# Substitutions in a minibinder against a Salinivibrio class III aminotransferase

The target was a class III aminotransferase from Salinivibrio.

Target sequence: MTDTRTIMVAPNGARLQPSQHHAVPIDTPSLIDCLQACADAGAAMAHIHARDESGAHSLDPILNRRLYQQVQDAVGDRMVIQLTTEAVGRYRPSEQIALVKAVKPEAVSIALRELVPDPSETTEARTFFAWLHHHAVYTQFILYHPQDVARYRQLRHSGIIPPKGHHLLFVAGRDQSPPFGHPEDIIAMWQALPDHDNLRWSACAFGHHEIRCLTTAALLGGDIRIGFENNTQRVDQRQAIDNAAQITDLRNTLEKLGYCTKPVQALRQTMTQSF

Starting minibinder: MKKLFDKNVYYSLKKALNELEEIVENDPDKTEEEKKRAKDIIDFYKELDDLVGKAVIKKAGLTEEEKEEKYNKLSEEEKKELFDEKMDTLKDYQ

All structures and binding outcomes described here were computed, not measured.

## Helix 2 and the N-terminal region

The first mutant combined N26K in helix 1 with I41K in helix 2, replacing binder residues that had no stable target contact. It scored level with the starting design, which remained the incumbent, or best design so far. Lys26 made no lasting contact, and Lys41 lay near the like charge of target Lys256 at no apparent net cost.

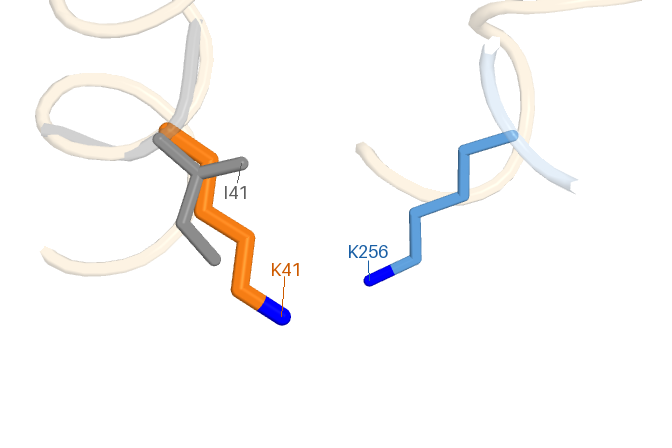
I41K beside target Lys256, with the old side chain in gray, the new one in orange and the target in blue. Dashes in these pictures mark polar contacts in a single prediction; the text follows the consensus of the predictions, so the two can differ.

L4V was paired with A55T. Binder Leu4 had no regular partner, whereas Ala55 rested against target Ile187 and hydrogen-bonded through its backbone to target Gln191. The mutant scored below the incumbent. It could not be placed reliably on the target; crowding by the branched threonine was plausible, although the substitutions were not separated.

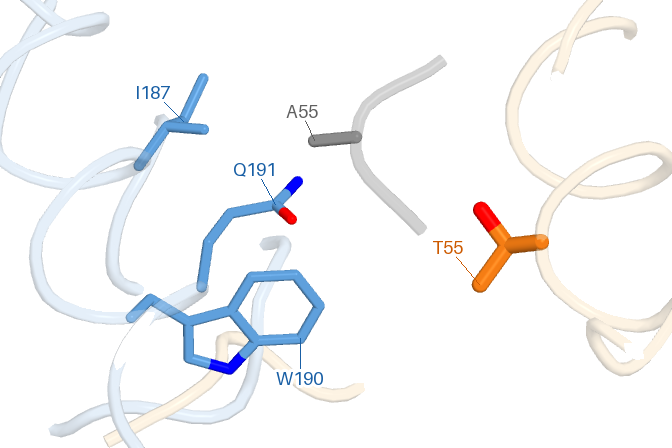
A55T laid onto the earlier design's pose, with target Ile187, Trp190 and Gln191.

K3R and D49V changed a loop residue and a helix 2 residue, neither in steady contact with the target. Superior by the score, this mutant became the incumbent. Arg3 only grazed target Asp3, but Val49 and binder Phe5 both settled against target Leu219. Exchanging a carboxylate for a nonpolar group beside that leucine probably helped, though neither substitution was tested alone.

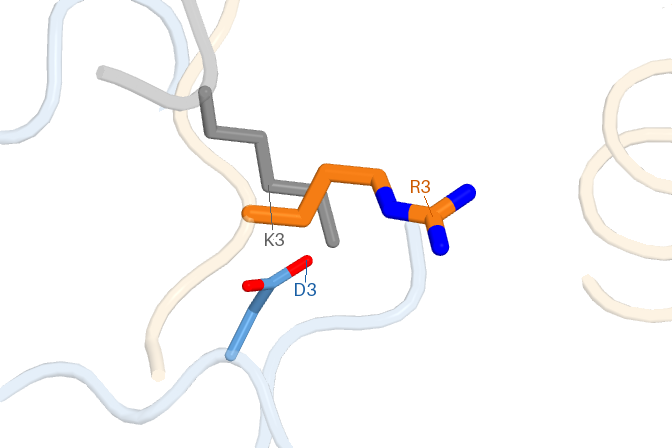
K3R near target Asp3, with the old binder laid onto the new pose.

L51F enlarged a helix 2 leucine that lay against target Ile187. The mutant scored far below the incumbent and yielded no dependable model of the complex. Since phenylalanine is also hydrophobic, the site seemed to select for size and shape as well.

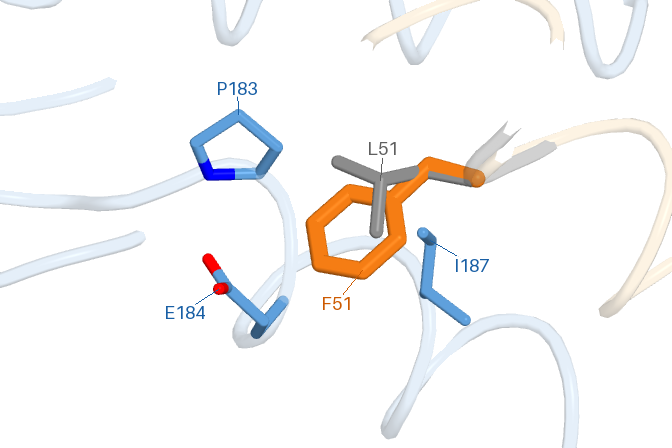
L51F with target Pro183, Glu184 and Ile187.

Farther along helix 2, K58Q replaced a lysine that only brushed target Gln191. This mutant was inferior by the score. Gln58 formed a hydrogen bond to that glutamine, but binder Tyr45 lost its bond to the backbone of target Thr253. An exposed hydrogen bond competes with water, so the new one may have offered little.

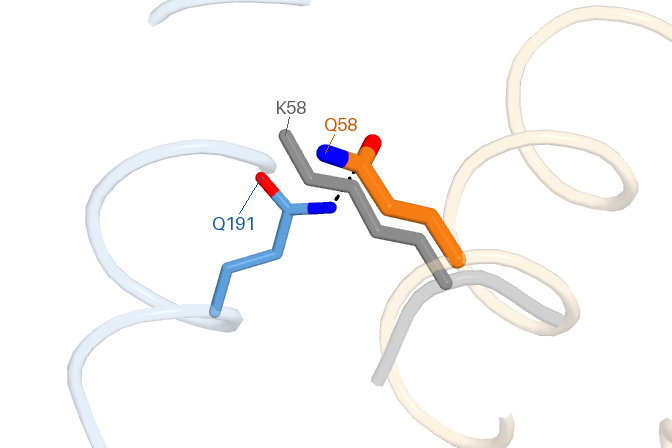
K58Q beside target Gln191.

## Helix 4, the helix 2 face and the N-terminal loop

T89R altered a helix 4 threonine that had no persistent target contact in the incumbent. The score was essentially unchanged, and the substitution was not kept. Arg89 reached target Gly258 and binder Phe44 met target Thr253, but these additions apparently counted for little.

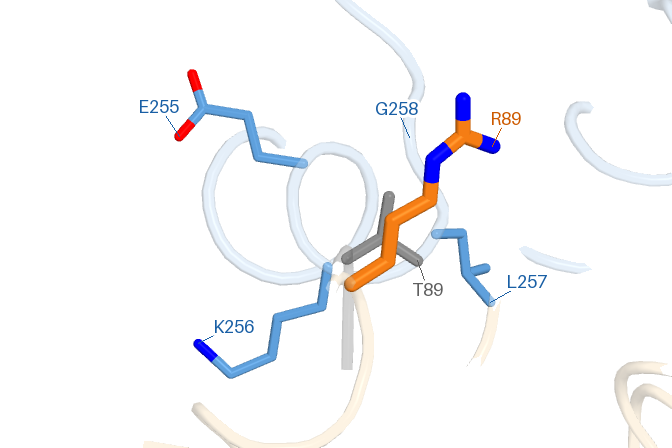
T89R with target Glu255, Lys256, Leu257 and Gly258.

V49L and L51V swapped two aliphatic side chains in helix 2, where Val49 had touched target Leu219 and Leu51 target Ile187. The result was far inferior by the score, and no binding orientation was predicted with confidence. With composition unchanged, the placement of bulk presumably mattered, though either position could have been responsible.

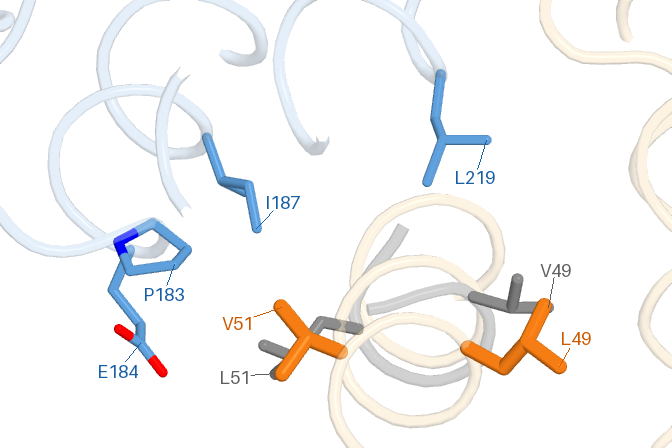
L51V and V49L with target Pro183, Glu184, Ile187 and Leu219.

A55S added a hydroxyl to the binder alanine that contacted target Ile187 and Gln191. It scored far below the incumbent, and the complex could not be modelled reliably. Together with the threonine-containing mutant, this suggested a close, nonpolar fit with little tolerance for extra bulk or a buried hydroxyl.

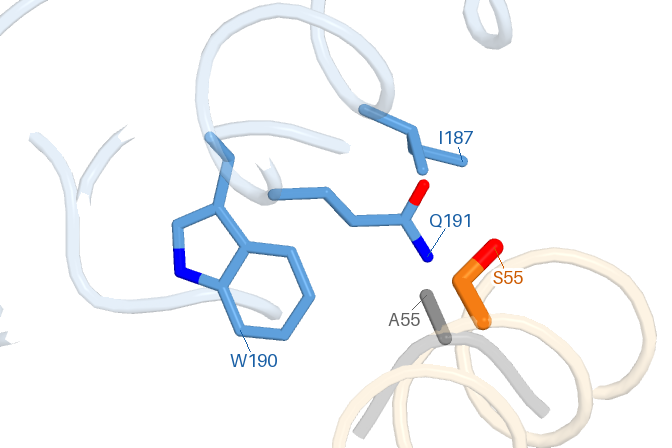
A55S with target Ile187, Trp190 and Gln191.

L4E and F44K were introduced together. Binder Leu4 had skimmed target Arg5 and Gly221, while Phe44 in helix 2 lay against target Arg212. The pair scored below the incumbent. Glu4 found no partner, and Lys44 scarcely reached the arginine. Binder Tyr45 also lost its hydrogen bond to target Thr253, and binder Lys59 its packing with target Gln191. Replacing an aromatic ring with a positive charge beside arginine was a likely contributor.

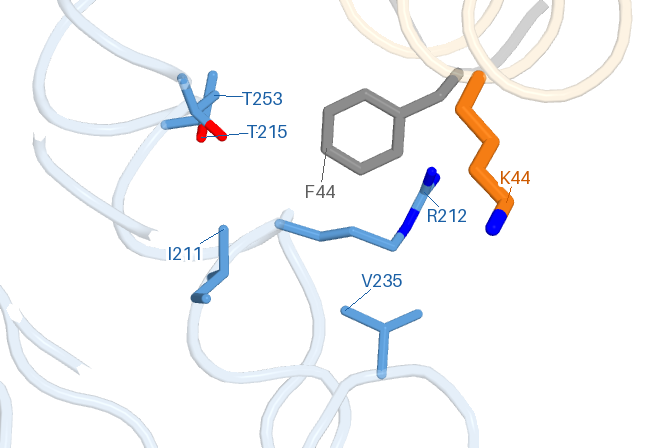
F44K with target Ile211, Arg212, Thr215, Val235 and Thr253.

In helix 4, Y93I replaced a tyrosine that made no consistent target contact in the incumbent. The mutant scored far above that design and took its place. Ile93 packed against target Lys256, and binder Phe44 gained target Thr215 and Thr253, although binder Ala55 lost its backbone bond to target Gln191. The compact isoleucine may have suited the lysine's aliphatic stem and let helix 2 seat more closely.

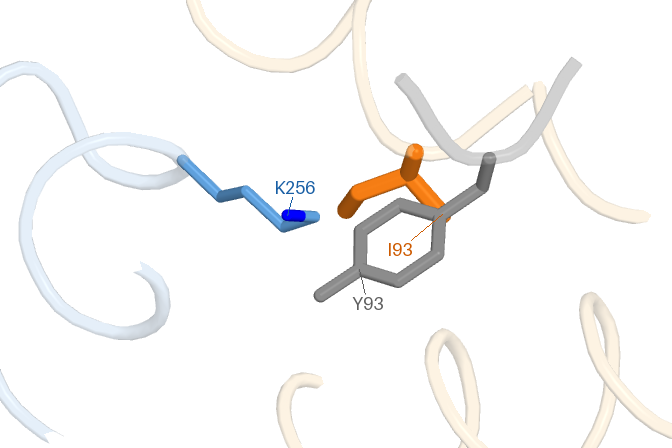
Y93I beside target Lys256.

L51E and T89D introduced two acids. In the new incumbent, Leu51 nestled among target Pro183, Glu184 and Ile187, and Thr89 touched target Leu257. By the score, the mutant was far inferior. Glu51 still met the isoleucine but sat near the negative charge of target Glu184, while Asp89 made only glancing contacts. Binder Leu13 gained target Leu257, but binder Phe44 and Lys59 each lost some packing. Charge repulsion was a plausible cause, though its share was not isolated.

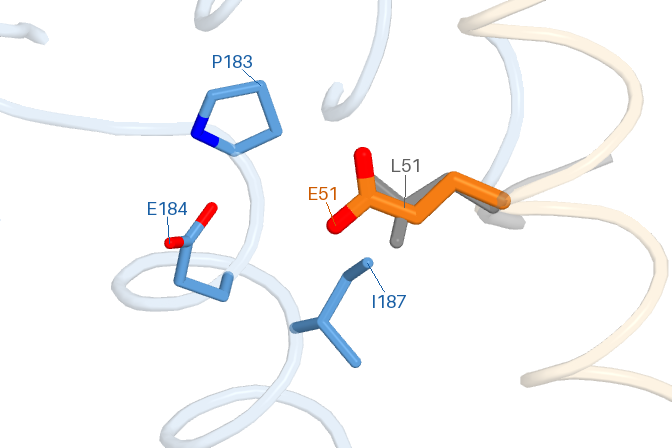
L51E with target Pro183, Glu184 and Ile187.

K2Y removed a binder loop lysine that lay near the similarly charged target Arg5. The mutant scored on a par with the incumbent and was not retained. Tyr2 lightly touched target Thr2, and binder Ala55 regained its bond to target Gln191. Any repulsion at this peripheral site had probably been weak.

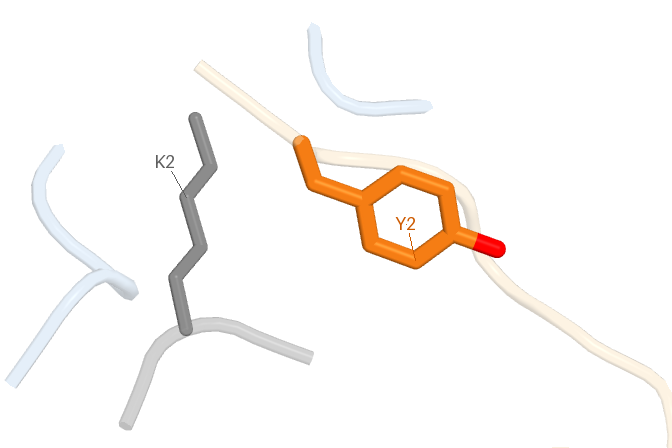
K2Y, with the old binder laid onto the new pose and no target residue close enough to draw.

L51H changed only the binder leucine seated against target Pro183, Glu184 and Ile187. Its score fell far below the incumbent's. His51 kept the latter two contacts but lost the proline; binder Phe44 lost target Thr215, while binder Ala55 recovered its backbone bond. Every replacement at position 51 was thus consistent with a need for leucine's shape and nonpolar character.

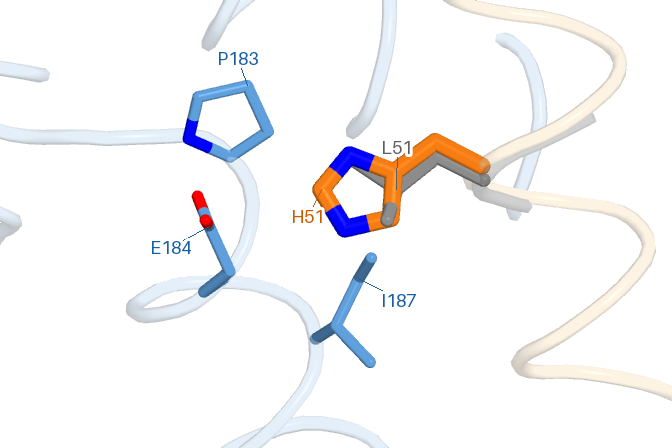
L51H with target Pro183, Glu184 and Ile187.

F5I was combined with K58S. Binder Phe5 had leaned on target Leu219, and Lys58 had marginal contact with target Gln191. The combination proved inferior by the score. Ile5 made no lasting contact, whereas Ser58 remained marginal. Loss of the ring's reach could explain this, but so could loss of the lysine, given the K58Q result.

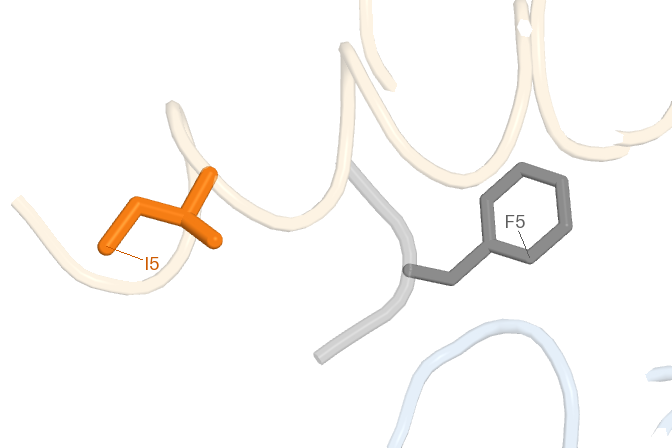
F5I, with the old binder laid onto the new pose and no target residue near enough to show.

## The patch around target Lys256, and binder helix 3

Y45Q replaced a helix 2 tyrosine that hydrogen-bonded to the backbone of target Thr253 and packed against target Thr253, Lys256 and Leu257. The mutant roughly matched the incumbent, which was retained. Gln45 bonded instead to the backbone of target Lys256 and kept the leucine contact, while binder Ile41 met that lysine. These contacts seemingly compensated for the ring.

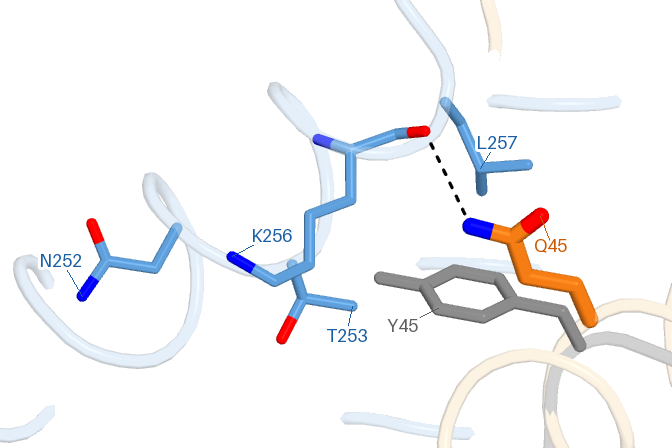
Y45Q with target Asn252, Thr253, Lys256 and Leu257.

K67A shortened a helix 3 lysine with no stable partner on the target. Far superior by the score, the mutant became the incumbent. Ala67 likewise had no partner, and the only gain was the backbone bond from binder Ala55 to target Gln191. That bond had also returned with K2Y without benefit, so the contacts did not explain the result.

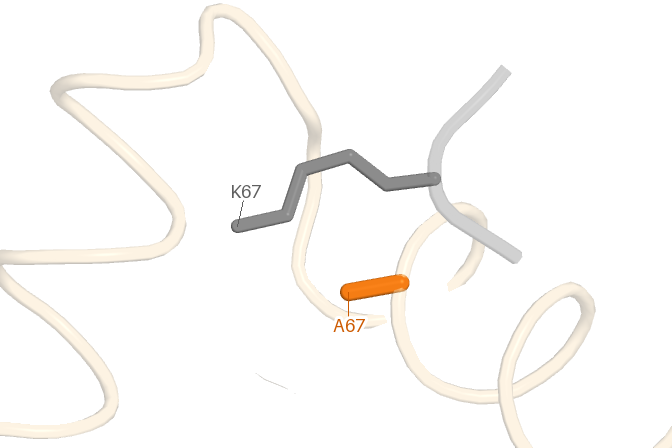
K67A, with the old binder laid onto the new pose and no target residue within drawing range.

Y45Q was then made in the Ala67 background, where binder Tyr45 again engaged target Thr253, Lys256 and Leu257. The score hardly moved, and tyrosine was kept. As before, Gln45 bonded to the backbone of target Lys256 and touched target Leu257, with binder Ile41 against the lysine. Either side chain appeared able to combine packing with a hydrogen bond here.

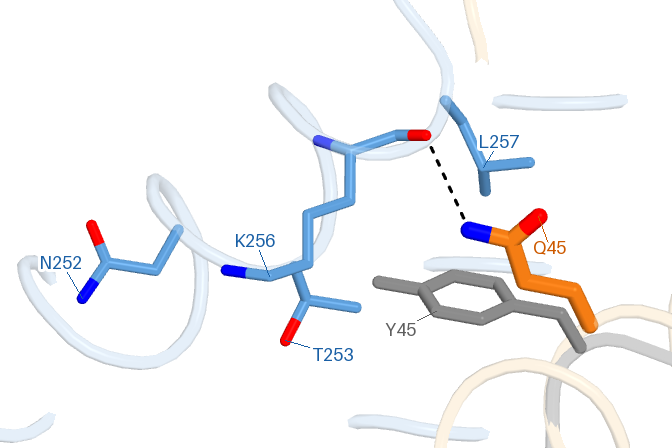
Y45Q in the Ala67 background, with target Asn252, Thr253, Lys256 and Leu257.

## The interface as a whole

The best design overall carried K3R, D49V, K67A and Y93I. It scored far above the starting design, and its interface was predicted with confidence.

Final sequence: MKRLFDKNVYYSLKKALNELEEIVENDPDKTEEEKKRAKDIIDFYKELVDLVGKAVIKKAGLTEEEAEEKYNKLSEEEKKELFDEKMDTLKDIQ

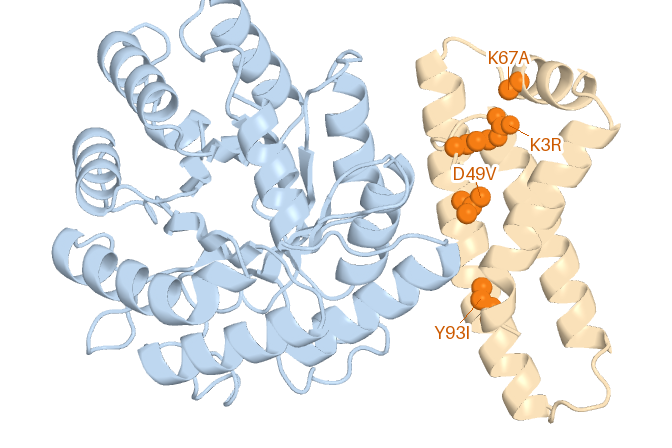
The whole final complex, with the target in pale blue, the binder in pale orange and side chains that differ from the start as orange spheres.

The predictions favored a largely nonpolar helix 2 face, with leucine at binder position 51 against target Pro183, Glu184 and Ile187, and alanine at 55 against that same isoleucine. Binder Leu48, Val52 and Val56, which were never varied, covered target Thr215, Leu219, Leu220 and Trp190. Salt bridges, also untested, flanked them: binder Glu47 to target Arg212, and binder Lys59 to target Asp195.

Around this core, the predictions favored isoleucine at binder position 93 against target Lys256, lysine at 58 and, for unclear reasons, alanine at 67. Position 45 accepted tyrosine or glutamine. Paired substitutions gave weaker support to phenylalanine at 5 and 44 and to valine at 49, whose contact with target Leu219 was not among those of the final model. The changes to avoid, by these predictions, were aromatic or polar replacements at 51, a hydroxyl at 55 and, more tentatively, like charges facing target Glu184 or Arg212.